Target, an HTH hxlR-type domain-containing protein from Alphaproteobacteria (possibly one domain of it): MAAEELYDRAFFERASECSVEAWLAFLGHRWNALVLYHLAQGPKRFGGLATCLPTVTAKVLGERLAALERRGLVMRQGPERTAAYALTPAGRDLMPILNALEVWSRPLTPTAA

Starting design, a 75-residue minibinder: LIELIDKYFTREEILEFIRAERVPGLTEREARLEVALHLLVAALEIEKGGASPAVAARVKAEVRREFRRRREARQ

The two are predicted to dock like this:
Amino acid sequence: MAAEELYDRAFFERASECSVEAWLAFLGHRWNALVLYHLAQGPKRFGGLATCLPTVTAKVLGERLAALERRGLVMRQGPERTAAYALTPAGRDLMPILNALEVWSRPLTPTAA
Amino acid sequence: LIELIDKYFTREEILEFIRAERVPGLTEREARLEVALHLLVAALEIEKGGASPAVAARVKAEVRREFRRRREARQ
């Protein structure tokens, strides 16, 4: 069974429309989905994430990580100053929709001008 | 679900948004993901509003402003 199909059906049918819409609206804020996408590869310290997303300032990245932690999608592992960030089970459960969006988008390659 | 994007956005519009999101420091793959997600949220907002032409026009205008803002902003 395709995880994308199960996730989409369960996500809309089970969660209140407000809850589902709130999660999607939150992920649609710039950078949140990309942070999750990079953490799906494995835990990363702050500097590792900053390297993956060099266009994002440290201040903004910190704000995104705090917001993701507050939502229960990301957790810190280890000592405070050297902690790695990792996906929680809830954060990992969002990956099927992000992966499906990436697959869907593959033919959408802009032609160089 | 994801096919809902195609209901409200043409391929050319989507490609234009991806080009706008393609700022220094982001890969094309990352730009595509950011755009796809934002457009899904927008498509759902249009559906919630009854999919009227006025709602669609308003939401699409907001999407265009947002991607213009993103291209011009430092993050």

The site combined hydrophobic helical residues of the target, including L27, L34, L101 and W104, with charged R30 and E102 and a loop running through L108 and P110. The binder lay against it chiefly with its third helix. Every structure and outcome here was computed, with no assay behind it. Each candidate carried one substitution and was compared with the parent sequence, the best design up to that point.

## Candidate 1: E28Y

Binder E28, in helix 3, lay against target T109 and P110. E28Y was predicted to make binding neither tighter nor looser and was not kept. Tyrosine retained both contacts and hydrogen-bonded to the backbone of target L108, but binder I18 and R19 lost P110. The gain and losses may have cancelled.

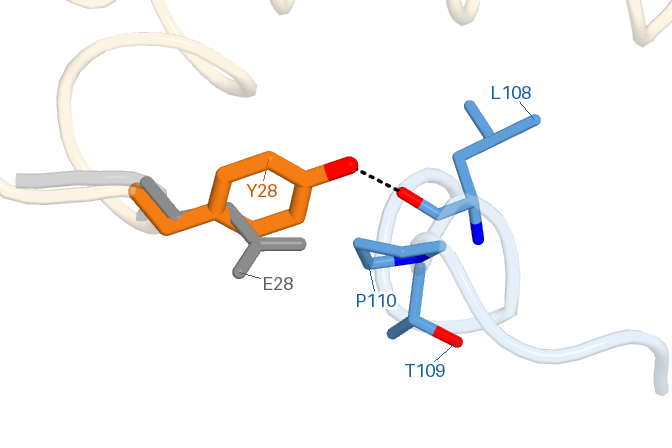
E28Y beside target L108, T109 and P110, with the old side chain gray, the new one orange and target residues blue. Dashes in these pictures mark polar contacts in a single prediction; the text goes by what most predictions agree on, which may be fewer bonds.

## Candidate 2: L33Y

Binder L33, in helix 3, nestled against target L34, Y37 and L98. For L33Y the computed call was worse. Tyrosine also reached target A33 and E102, while binder I2 lost target I97 and binder E34 lost target R30. The larger, more polar ring probably fitted this hydrophobic patch less well.

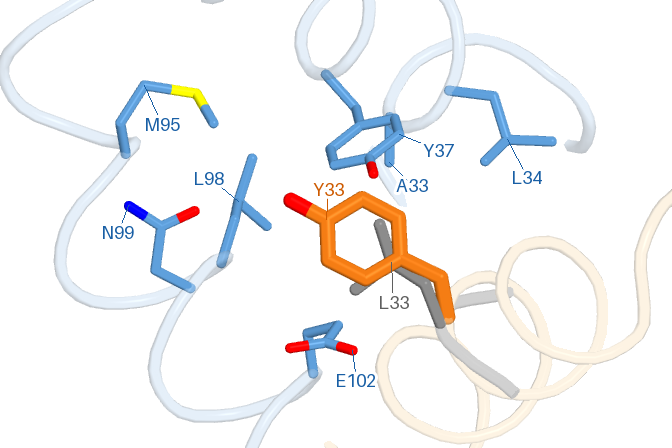
L33Y among target A33, L34, Y37, L98 and E102.

## Candidate 3: R70M

Binder R70, in helix 4, hydrogen-bonded to the backbone of target G28 and, through its own backbone, to target R30, which it also lay against. R70M was unfavorable for predicted binding. Methionine still touched R30, but both hydrogen bonds disappeared. They were apparently worth more than relief from having two arginines close together.

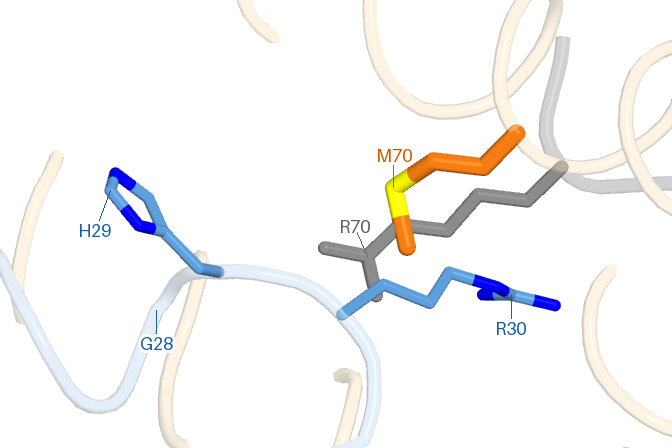
R70M near target G28, H29 and R30.

## Candidate 4: E34L

Binder E34, in helix 3, touched target R30 and L34 and hydrogen-bonded to the backbone of W31. E34L gave a looser binder in the prediction. Leucine kept only the contact with target L34, and binder E21 and P24 lost their bonds to target R30 and T55. The carboxylate probably helped hold this whole polar region in place.

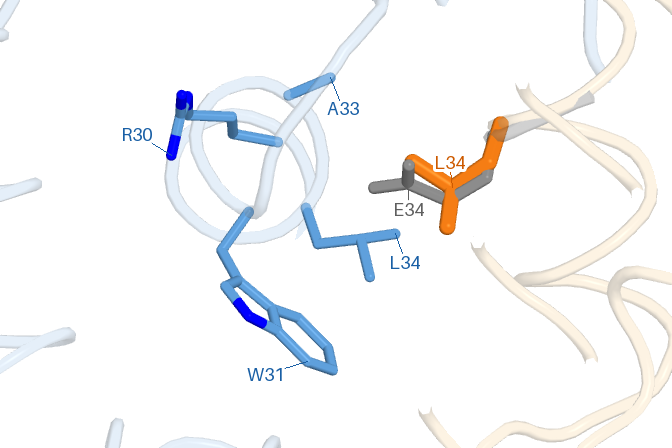
E34L beside target R30, W31 and L34.

## Candidate 5: G25D

Binder G25, in the loop before helix 3, only grazed target P54 and T55. The modelled verdict on G25D was worse. Aspartate rested on P54, while binder R19 lost target P110. These contacts did not clearly explain the result, though the loop may have needed glycine's conformational freedom.

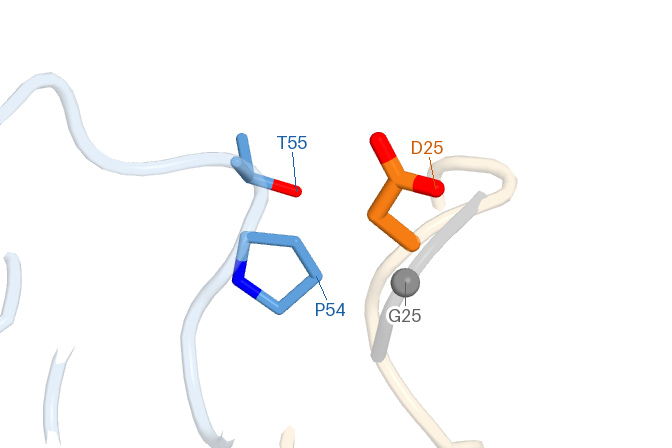
G25D next to target P54 and T55.

## Candidate 6: E34K

E34K reversed the charge of the binder glutamate that bonded to the backbone of target W31, beside R30. It was strongly unfavorable for predicted binding, and no reliable bound arrangement emerged. Lysine cannot accept a hydrogen bond as glutamate does, and it may also have repelled R30, which would explain why it fared worse than leucine.

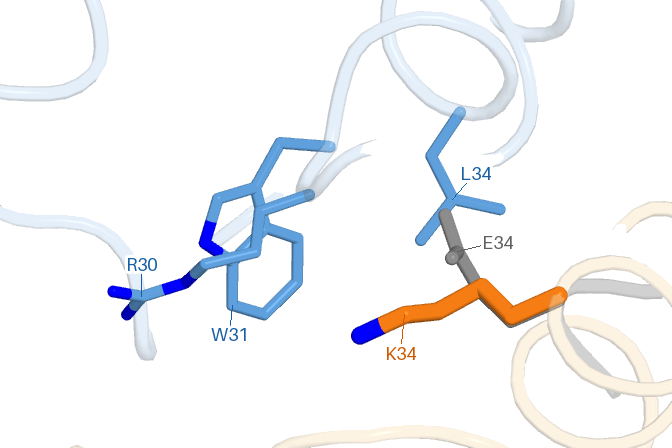
E34K with target R30, W31 and L34.

## Candidate 7: Q75N

Binder Q75, the C-terminal residue, brushed target R30, W31, T55, V56, T57 and V60. Q75N was predicted to tighten binding, and this candidate became the parent sequence. The shorter amide made no persistent target contact, and binder L1 lost target F12, so the contacts left the improvement unexplained.

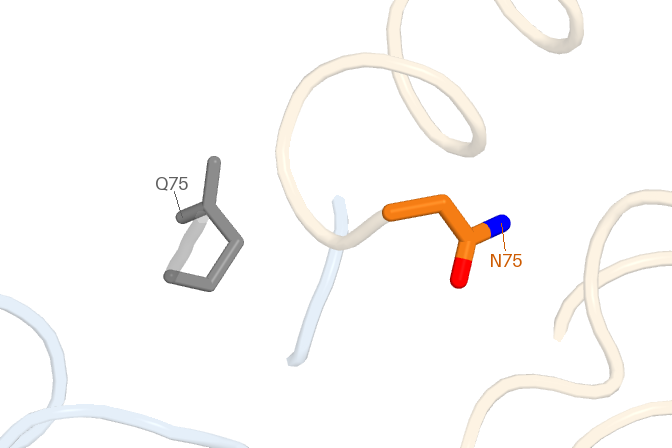
Q75N, with the old binder laid onto the new pose and no target residue close enough to draw.

## Candidate 8: R22V

Binder R22, in the loop after helix 2, made only glancing contact with target P110. The prediction for R22V came out worse. Valine had no lasting target contact, and binder E34 slipped off target R30. A short, branched side chain may have lacked the reach or suited the loop poorly.

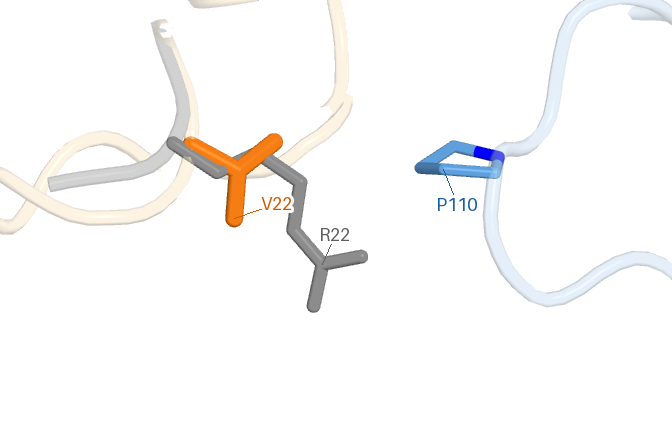
R22V near target P110.

## Candidate 9: L33D

L33D placed an acid where binder leucine met target L34, Y37 and L98. It was highly unfavorable for computed binding. Aspartate lost all three contacts and sat near the like charge of target E102, while binder R32 lost a hydrogen bond to target S105. Together with L33Y, this suggested a need for a medium-sized nonpolar side chain.

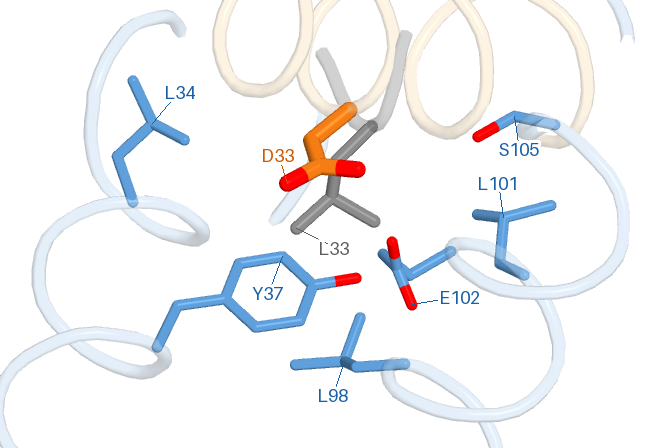
L33D among target L34, Y37, L98, L101 and E102.

## Candidate 10: R74I

Binder R74, near the C-terminus, had no stable contact with the target. R74I was predicted to loosen binding. Isoleucine made no stable contact either, and no other contacts changed, so the interface offered no explanation.

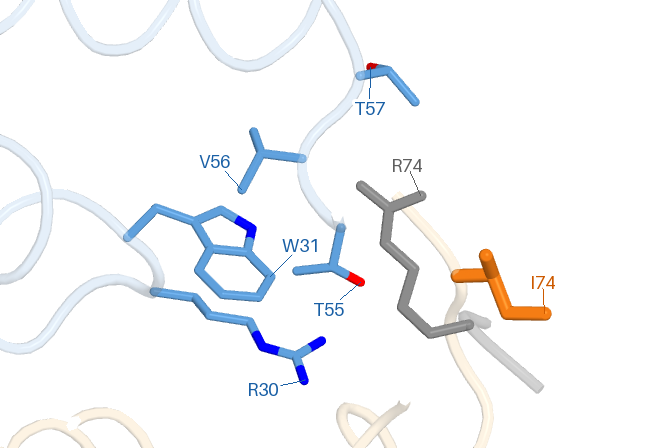
R74I with target R30, W31, T55, V56 and T57.

## Candidate 11: A36M

Binder A36, in helix 3, fitted against target L101 and W104. For A36M the computed call was worse. Methionine left L101 and reached toward S105 and L108, while binder R32 lost its contact with L108 and its bond to the S105 backbone. The longer side chain probably crowded its neighbor.

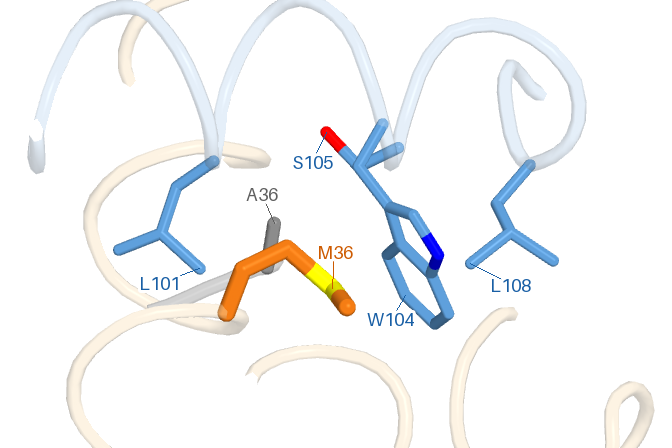
A36M beside target L101, W104, S105 and L108.

## Candidate 12: L37V

Binder L37, in helix 3, touched target L27, G28, L98 and L101. L37V was favorable for predicted binding and joined Q75N in the parent sequence. Valine met target L27 and A33, binder L33 shifted from target L98 to L101, and binder R22 settled on target P110 and hydrogen-bonded to its backbone. The smaller side chain may have let the binder seat more comfortably.

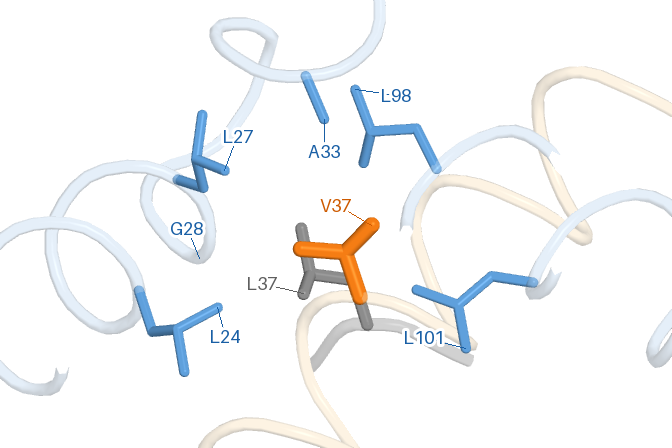
L37V among target L27, G28, A33, L98 and L101.

## Candidate 13: L1R

Binder L1, at the N-terminus, now only skimmed target D8 and I97. L1R left predicted binding about the same and was not kept. Arginine found no steady partner, and binder R22 lost its hold on target P110. Leucine had probably contributed too little here to be missed.

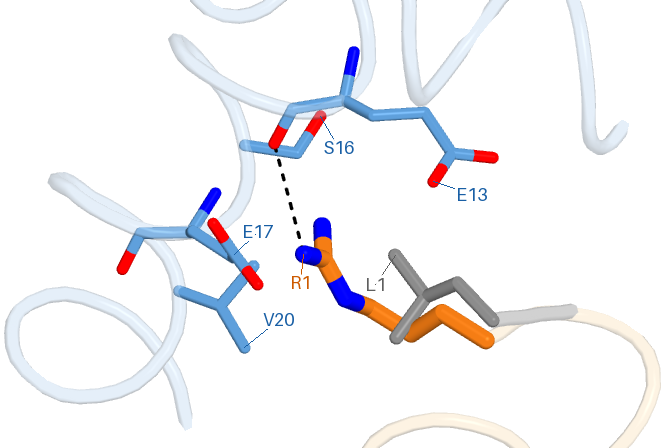
L1R, with the old binder laid onto the new pose, shown with target E13, S16, E17 and V20.

## Candidate 14: R32Y

Binder R32, in helix 3, formed a salt bridge with target E102, hydrogen-bonded to the side chain and backbone of S105, and lay along L108. The modelled verdict on R32Y was far worse. Tyrosine touched S105 and T109 but made none of those bonds, and binder L15 and I18 lost target P110. A neutral ring evidently could not replace arginine's charge and multiple hydrogen-bond donors.

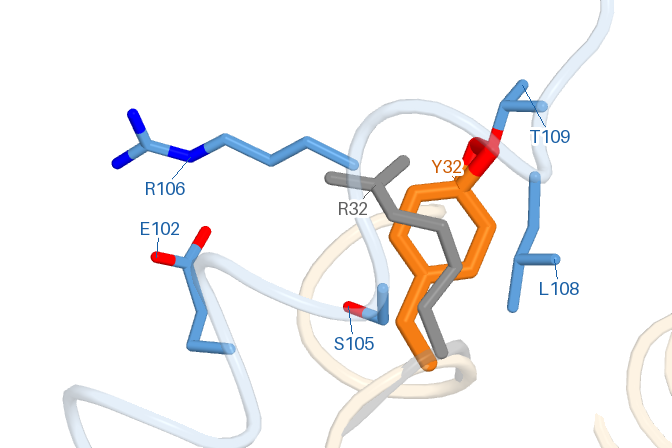
R32Y beside target E102, S105, L108 and T109.

## Candidate 15: E21K

Binder E21, in helix 2, formed a salt bridge with target R30. E21K was strongly unfavorable for predicted binding. Lysine put a positive charge beside R30, binder P24 lost its bond to target T55, and binder L33 lost target L34. Turning attraction into repulsion probably unsettled the surrounding interface.

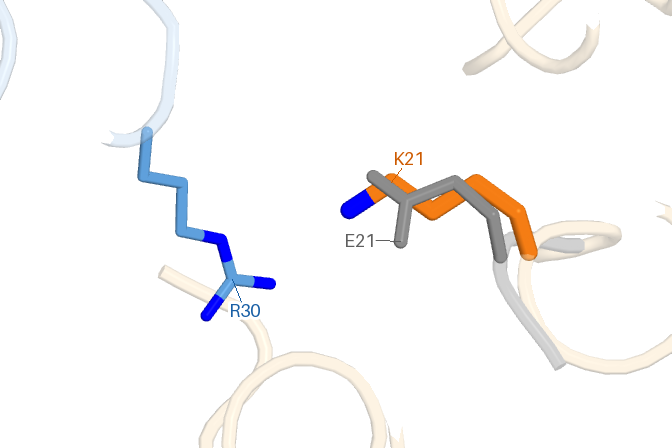
E21K next to target R30.

## Candidate 16: L1M

L1M replaced the binder's N-terminal leucine, which lightly touched target D8 and I97. It was predicted to give a tighter binder and was kept. Methionine rested against target D8 and F12. Since arginine had brought no gain, length alone seemed insufficient, and a flexible nonpolar chain probably suited the aromatic F12.

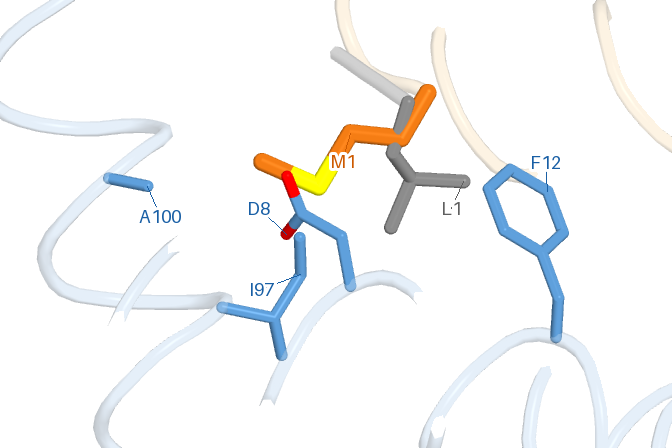
L1M with target D8, F12, I97 and A100.

## The resulting design

The best design combined Q75N, L37V and L1M: MIELIDKYFTREEILEFIRAERVPGLTEREARLEVAVHLLVAALEIEKGGASPAVAARVKAEVRREFRRRREARN

Its predicted binding was far better than that of the starting design, and its interface was modelled with confidence. In this complex, binder N75 hydrogen-bonded to target T55, a contact not seen when that substitution was introduced.

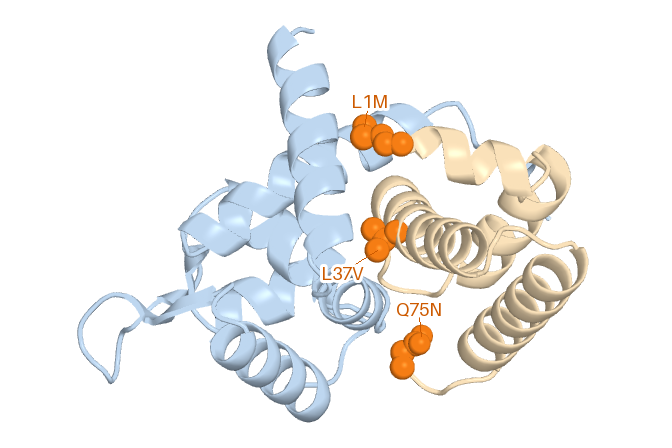
The final complex, with the target pale blue, the binder pale orange and the side chains that differ from the start as orange spheres.

## What the predictions favored

The predictions favored a closely fitted hydrophobic center on binder helix 3: leucine at 33 against target L34, Y37 and L101, alanine at 36 against L101 and W104, and valine at 37 against L27 and A33. At each position the larger residue tested fared worse, and an acid at 33 was especially costly. Binder I2, I5, I14, L15 and I18 extended the nonpolar contact over target W104, L108 and P110, although they were never varied.

Around this center, the predictions favored specific polar partners: binder R32 for target E102 and S105, binder E21 for target R30, binder E34 for the target W31 backbone, and binder R70 for the target G28 backbone. Positive charge at 21 or 34 and tyrosine at 32 were among the most damaging changes, and nonpolar replacements at 34 and 70 also lowered predicted binding.

At the edges, the preferred residues were methionine at binder position 1, glycine at 25, arginine at 22 and 74, and asparagine at 75. Sparse contact did not mean that a position could be changed freely, and added contacts alone did not ensure better predicted binding.